Substitutions in an antibody Fv against ribosomal protein bS18

The target was bS18, a protein of the small subunit of the bacterial ribosome. Its modelled binding site combined helix and loop residues, offering tyrosines, aliphatic side chains and exposed backbone.

Target sequence: MEIKKTAKKACRFCEEKKDPSYKNYEELRQFMTERGKIIGRRQTGVCAKHQRMLSREIKRARQLALLPYLVA

Starting Fv: VH: QVQLVQSGAEVKKPGASVKVSCKAFGYTFDNDYIHWVRQAPGQGLEWVGWILTIVDLTNYAQKFQGRVTMTRDTSISTAYMELSRLRSDDTAVYYCARSSPSFPNGRVLEYWGQGTMVTVSS VL: DIQMTQSPSSVSASVGDRVTIACRASQSVYSYLNWYQQRPGKAPQLLIYAASNLHSGVPSRFSGSGSGTDFTLTINSLQPEDFATYYCQQSFFASVTFGGGTKLEIK

The two are predicted to dock like this:
């Protein structure tokens, strides 16, 4: 069993032992602002590795019209 | 040249299921949103759900969760909607409609099938 | 779920009139708002997408405006073929929501 034990605000993806996926776009939406901007890891506690994956999966979801692009 | 052709009218008894088909012509049926929208006699449009054909992902309106299943068979360019445990208030015309994932603003229902009348009567 | 409210539910007008139909979203959909025309006995047809863009083949007498929560569809010189029901639909969220419709009748 591998428990990540480092950050003051634990990374949700590390704790759940799963990776961000565009197929779970509703979960990914929680990491975006109302206008569709990707929320920074400081606010969410997501680790650097998973933040990069999250950003990639959000961008894929946008290309499939599952998630919005940033609106003005 | 995009065309959606739906299966014929259905008459069902309460408690039965219905499966409506929607066959696509004039484009490659591999990366689409196929929406199902129904309209009861004299009423407005009601969205039932969509299927994203590239990854077989669905989203159903809450009202239909547990009663509707949307599938597709890309080898014959066909999408399906199955509605179970039918009741009289499911009587409606059921439309399929296409939106392209690559079209700006996503879920724009650009092309519509001719509609399939489903009548549920005892 | 997001609610889409159309007003009026019906309107009577004469050929040549200018008609405005309103659509209000219960929360912001930005410019992700589409309009459809449905003639009796026919499937709906896309009229306007992204609040203000006319779909291919739609006459220029149709126009759309608005953003956020408040949107309008305007027909500037009503023609006989425009007597139909009009629906707004939001496309910002993953789920789809239609307005209740506005029936445009000949006076």
């Amino acid at each position: 069993m591998e428990i990540k034990k480092t950050a003051k605000k634990a990374c949700r993806f590390c704790e759940e032992k799963k990776d961000p996926s565009y197929k779970n776009y509703e979960e990914l939406r929680q990491f975006m602002t109302e206008r569709g901007k990707i929320i920074g890891r400081r606010q969410t506690g997501v680790c650097a590795k998973h933040q990069r994956m999250l950003s990639r999966e959000i961008k894929r979801a946008r290309q499939l019209a599952l998630l919005p692009y940033l609106v003005a | 040249q995009v065309q959606l052709v739906q299966s014929g009218a259905e008459v069902k008894k309460p408690g039965a299921s219905v499966k409506v088909s929607c066959k696509a012509f004039g484009y490659t049926f591999d990366n689409d949103y196929i929406h199902w929208v129904r309209q009861a006699p004299g009423q407005g449009l009601e969205w039932v759900g969509w299927i994203l054909t590239i990854v077989d992902l669905t989203n159903y309106a809450q009202k239909f969760q547990g009663r509707v299943t949307m599938t597709r068979d890309t080898s014959i360019s066909t999408a399906y909607m199955e509605l179970s445990r039918l009741r009289s208030d499911d009587t409606a015309v059921y439309y399929c409609a296409r939106s392209s994932p690559s079209f700006p603003n996503g879920r724009v229902l650009e092309y519509w099938g001719q509609g399939t009348m489903v009548t549920v009567s005892s | 779920d997001i609610q889409m409210t159309q007003s009026p539910s019906s309107v009577s007008a004469s050929v040549g009139d200018r008609v405005t139909i309103a659509c209000r979203a219960s929360q912001s959909v930005y410019s992700y708002l589409n309009w459809y025309q449905q003639r009796p006995g026919k499937a709906p047809q896309l009229l306007i997408y992204a609040a203000s863009n006319l779909h291919s083949g739609v006459p220029s007498r149709f126009s759309g405006s608005g953003s956020g929560t408040d949107f309008t569809l305007t027909i500037n010189s009503l023609q006989p073929e425009d007597f139909a029901t009009y629906y707004c639909q939001q496309s910002f969220f993953a789920s789809v929501t239609f307005g209740g419709g506005t029936k445009l009748e000949i006076k």

Numbering runs sequentially along each chain. All structures and effects on binding were computed predictions rather than measurements. Each variant was made from the template, meaning the best design so far.

With heavy-chain Tyr33 to Ile and light-chain Tyr30 to Ile, predicted association was disfavored relative to the starting template. Tyr33 had hydrogen-bonded to the backbone of target Leu64 and rested against target Leu66, while Tyr30 had touched target Val71. The variant could not be placed reliably, but isoleucine's lack of a hydroxyl may have mattered.

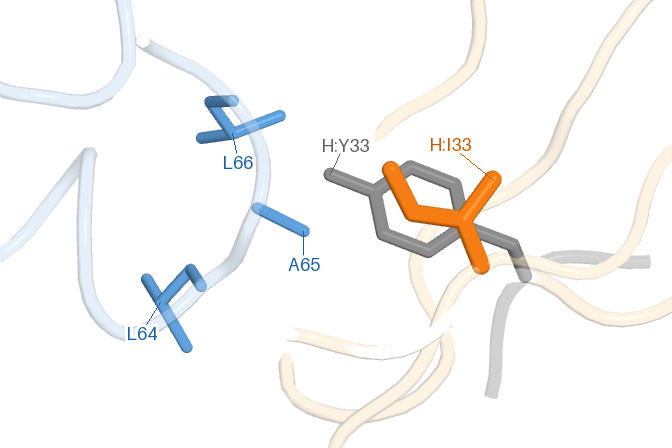
Heavy-chain Tyr33 to Ile near target Leu64 and Leu66, with the old side chain gray, the new one orange and target residues blue. In every panel, a dashed line is a polar contact in that particular model; only those that persist from model to model count as bonds in the text.

The expected effect of heavy-chain Asn31 to Asp and Val55 to Ala on affinity was detrimental. Position 31 only grazed target Leu64 either way. Val55 had sat against target Tyr22, which alanine hardly reached, suggesting a loss of hydrophobic packing.

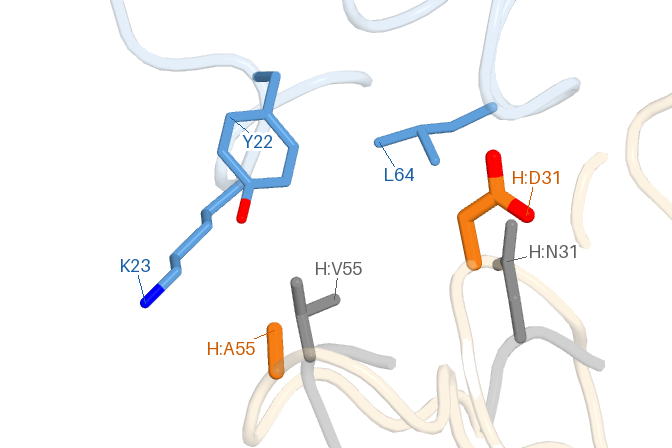
Heavy-chain Val55 to Ala and Asn31 to Asp, with target Tyr22, Lys23 and Leu64.

Where heavy-chain Leu57 to Lys, Asn59 to Phe and Pro101 to Asn were made, predicted affinity fell sharply. Leu57 had covered target Tyr25 and Leu66, Asn59 had hydrogen-bonded to that tyrosine, and Pro101 had met target Leu64. No dependable complex emerged. A charge on a greasy patch and a lost hydrogen bond were plausible costs.

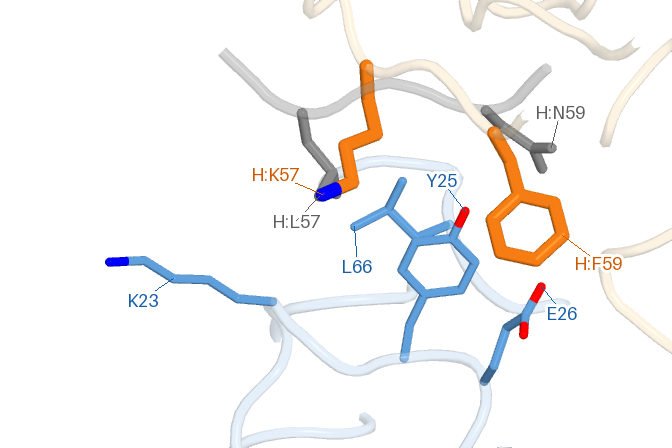
Heavy-chain Leu57 to Lys and Asn59 to Phe, near target Tyr25 and Leu66.

When heavy-chain Leu57 to Phe and light-chain Ala94 to Ile were introduced, the modelled complex was weaker. Both larger residues kept their partners, with Phe57 adding target Lys23 and Ile94 adding target Leu66. However, heavy-chain Asn59 lost its bond to target Tyr25, and heavy-chain Tyr33 shifted from target Leu66 to Ala65. The extra bulk may have disturbed its neighbors.

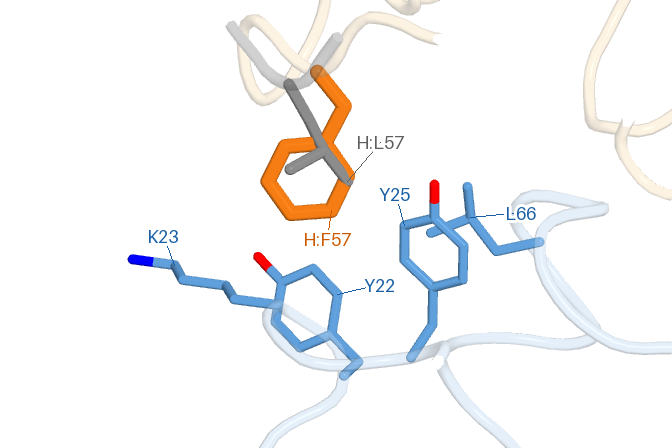
Heavy-chain Leu57 to Phe, with target Lys23, Tyr25 and Leu66.

For the variant carrying heavy-chain Thr53 to Ile and light-chain Ser95 to Lys, predicted association was favored, and it became the template. Neither position touched the target consistently before or after, and heavy-chain Tyr33 lost its packing against target Leu66, so the contacts did not explain the gain.

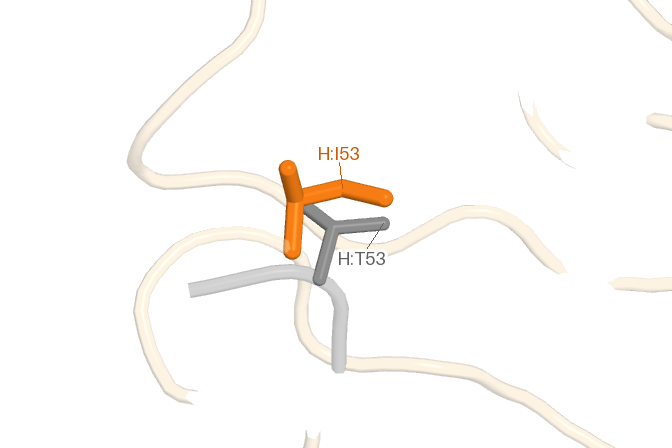
Heavy-chain Thr53 to Ile, with no target residue near enough to draw.

Heavy-chain Pro101 to Leu and Pro104 to Gly, with light-chain Ala94 to Gln, benefited computed affinity, and all three were kept. Leu101 retained target Leu64 and added Ala65, while position 104 made no lasting contact. Ala94 had touched only target Tyr25, whereas glutamine also reached target Leu66 and hydrogen-bonded to the backbone of target Ala65 and Leu66. Light-chain Tyr32 lost contact with target Val71. An amide on a flexible stem suits backbone exposed among hydrophobic residues, though its contribution was not isolated.

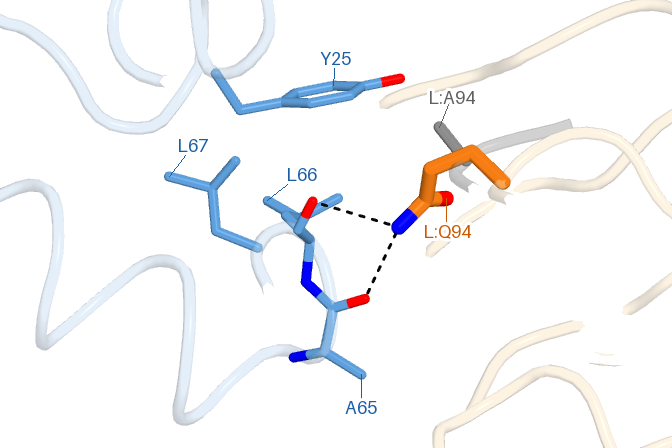
Light-chain Ala94 to Gln, with target Tyr25, Ala65 and Leu66.

With heavy-chain Tyr33 to Leu, Leu101 to Glu and Asn105 to Val, expected affinity dropped steeply. Asn105 had only brushed target Ala65. The new binding geometry was uncertain, but likelier causes were removing the hydrogen bond from Tyr33 to target Leu64 and putting a carboxylate where Leu101 had met nonpolar target Leu64 and Ala65.

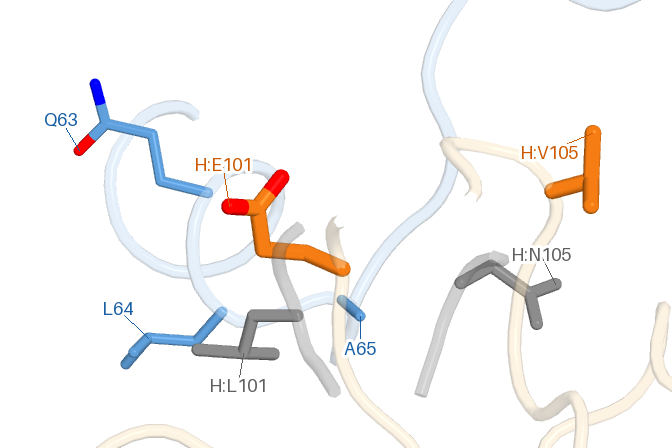
Heavy-chain Leu101 to Glu and Asn105 to Val, overlaid on the template's pose near target Leu64 and Ala65.

When heavy-chain Tyr33 to His and Ser99 to Arg were combined with light-chain Gln94 to His, the predicted complex was much weaker. His33 preserved tyrosine's contacts, Arg99 newly reached target Ala65 and the Gln63 backbone, and light-chain aromatics gained packing. But His94 kept only target Tyr25, losing glutamine's backbone bonds, and heavy-chain Leu101 left target Leu64. Those losses apparently outweighed the additions.

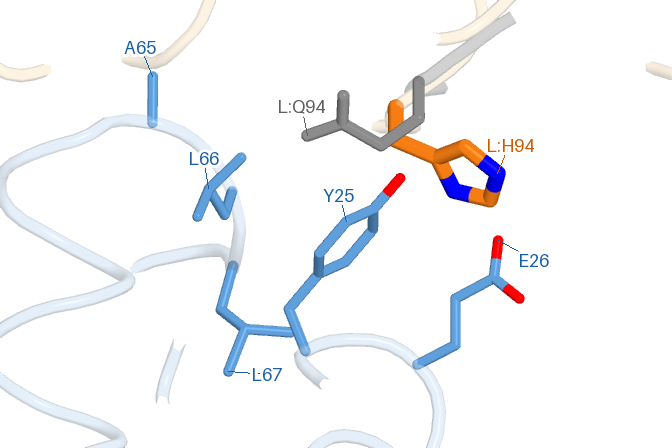
Light-chain Gln94 to His, with target Tyr25, Ala65 and Leu66.

For heavy-chain Leu57 to Thr and Leu101 to Pro, modelled association was strongly disfavored. Thr57 held target Tyr25 but lost Leu66, and Pro101 held target Leu64 but lost Ala65. Both leucines probably supplied useful hydrophobic reach.

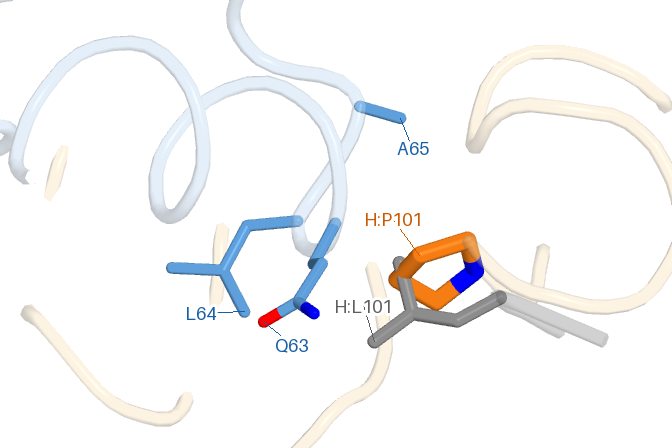
Heavy-chain Leu101 to Pro, with target Gln63, Leu64 and Ala65.

The predicted effect of heavy-chain Tyr33 to Arg, Leu52 to Phe and Leu101 to Asp was severely detrimental. Arg33 still bonded to the target backbone, and Phe52 retained target Leu64 and Leu66. Asp101, however, gave up leucine's contacts, and heavy-chain Trp50 lost target Tyr25. A short acid seemed a poor match for this nonpolar surface.

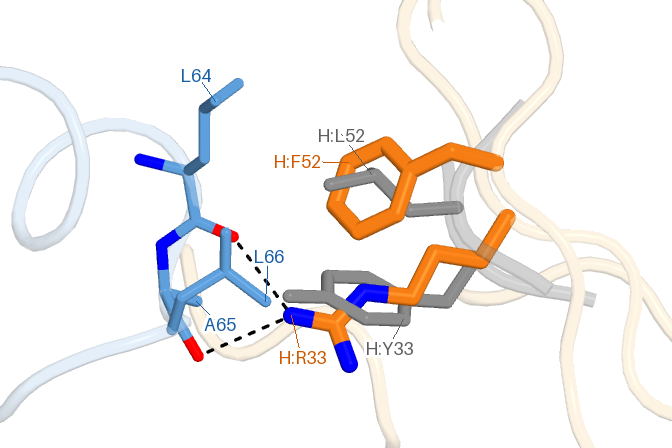
Heavy-chain Tyr33 to Arg and Leu52 to Phe, with target Leu64, Ala65 and Leu66.

Where heavy-chain Tyr33 to Trp and light-chain Tyr30 to Phe were made, computed affinity fell a long way. Phe30 extended from target Val71 to Glu34 and Arg35. Trp33 lay against target Ala65 and Leu66 but lacked tyrosine's backbone bond. Heavy-chain Leu52 also lost target Leu64, and light-chain Gln94 lost its bond to target Ala65. Broader packing seemingly could not compensate.

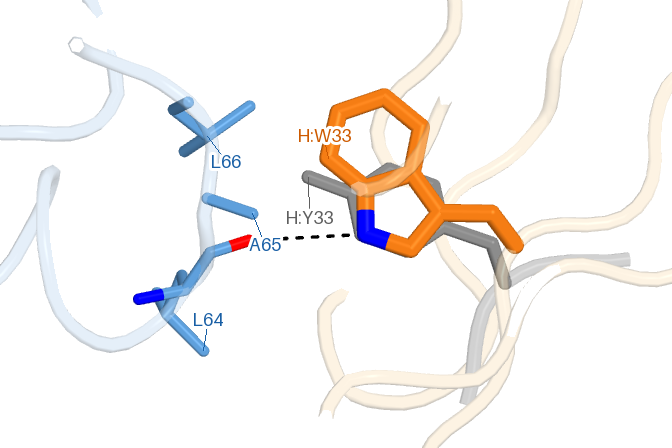
Heavy-chain Tyr33 to Trp, with target Leu64, Ala65 and Leu66.

With heavy-chain Leu52 to Phe and Val55 to Asp, the complex was predicted to be far weaker. Leu52 had bridged target Leu64 and Leu66, and Val55 had touched target Tyr22. Without a trustworthy structure, crowding and the cost of burying a charge remained only possible explanations.

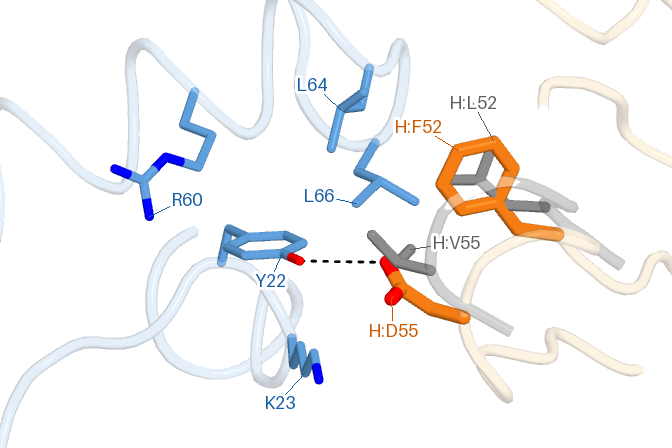
Heavy-chain Val55 to Asp and Leu52 to Phe, near target Tyr22, Leu64 and Leu66.

For heavy-chain Leu52 to Trp and Asn59 to Phe, expected association was heavily disfavored. This variant also had no convincing placement. Tryptophan may have been too large beside target Leu64 and Leu66, and phenylalanine could not reproduce asparagine's hydrogen bond to target Tyr25.

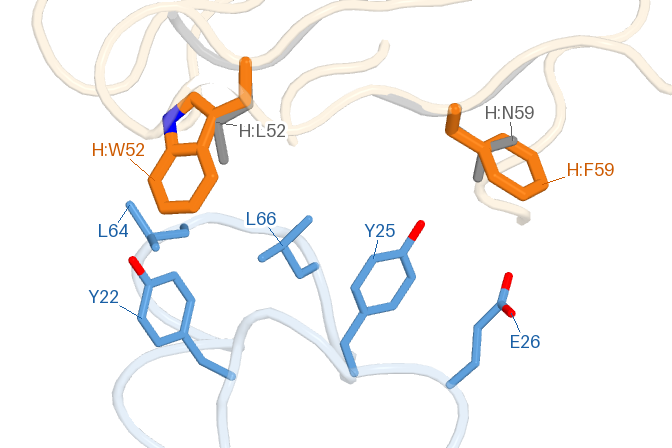
Heavy-chain Leu52 to Trp and Asn59 to Phe, overlaid on the template's pose near target Tyr25, Leu64 and Leu66.

From heavy-chain Asn105 to Asp and light-chain Tyr30 to Trp, essentially no effect on affinity was expected, and the template stayed. Position 105 still skimmed target Ala65. Trp30 kept target Val71 and added Arg35 and Ala72, while light-chain Tyr32 regained that valine. This edge appeared to tolerate a larger ring without rewarding it.

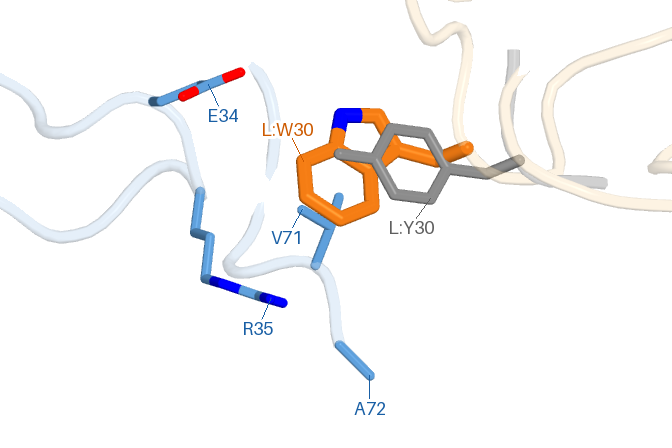
Light-chain Tyr30 to Trp, with target Arg35, Val71 and Ala72.

Where heavy-chain Asp32 to Ser and Glu110 to Asp were made, predicted affinity climbed, and both entered the template. Neither position made persistent target contact, so the effect was presumably indirect. Heavy-chain Tyr33 gained a bond to the backbone of target Ala65 as heavy-chain Arg107 and light-chain Gln94 lost theirs. Light-chain Tyr30 gained a hydrogen bond to target Glu34 and contact with target Ala72.

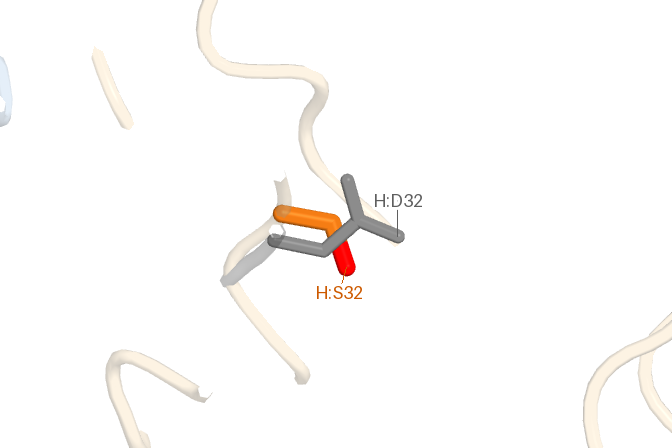
Heavy-chain Asp32 to Ser, with no target residue near enough to draw.

When heavy-chain Tyr33 to Asn, Ile54 to Leu and Arg107 to Asn were introduced, the modelled complex was much weaker. Asn33, probably too short, lost the backbone bonds to target Leu64 and Ala65. Position 54 remained marginal, and position 107 lost its faint touch on target Ala65. Light-chain Gln94 recovered its bond to that alanine, but light-chain Tyr30 and Tyr32 lost target Ala72 and Leu70, respectively.

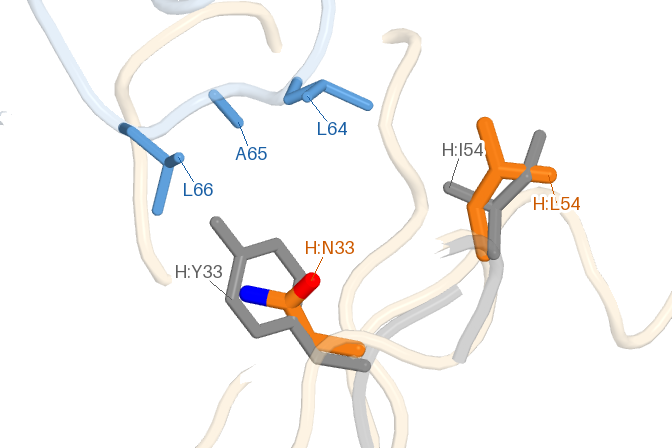
Heavy-chain Tyr33 to Asn and Ile54 to Leu, with target Leu64, Ala65 and Leu66.

The best design carried heavy-chain Asp32 to Ser, Thr53 to Ile, Pro101 to Leu, Pro104 to Gly and Glu110 to Asp, plus light-chain Ala94 to Gln and Ser95 to Lys. It was predicted to bind far better than the start, with a confidently modelled interface.

Final Fv: VH: QVQLVQSGAEVKKPGASVKVSCKAFGYTFDNSYIHWVRQAPGQGLEWVGWILIIVDLTNYAQKFQGRVTMTRDTSISTAYMELSRLRSDDTAVYYCARSSLSFGNGRVLDYWGQGTMVTVSS VL: DIQMTQSPSSVSASVGDRVTIACRASQSVYSYLNWYQQRPGKAPQLLIYAASNLHSGVPSRFSGSGSGTDFTLTINSLQPEDFATYYCQQSFFQKVTFGGGTKLEIK

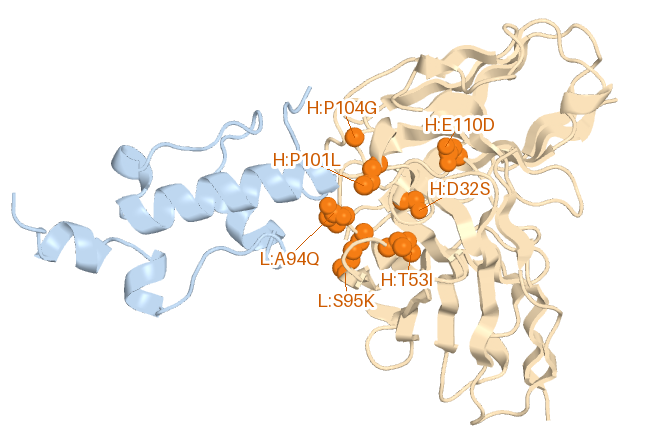
The final complex, with the target pale blue, the binder pale orange and substituted side chains as orange spheres.

Overall, the predictions favored hydrophobic packing around target Tyr22, Tyr25, Leu64 and Leu66, together with hydrogen bonds to the target backbone from Leu64 through Leu66. Heavy-chain Trp50 and the aliphatic Leu52, Val55, Leu57 and Leu101 supplied the packing. Heavy-chain Tyr33 and light-chain Gln94 had the reach and polar tips for the backbone, while the heavy-chain Asn59 amide engaged target Tyr25. Light-chain aromatics Tyr30, Tyr32 and Phe92 held the target's C-terminal stretch.

The predictions disfavored variants that replaced heavy-chain Tyr33 or Asn59, or put charged, smaller or aromatic residues at those aliphatic positions, and they sometimes rewarded changes outside the contact surface. Since substitutions always came in groups, these single-position preferences remained inferences.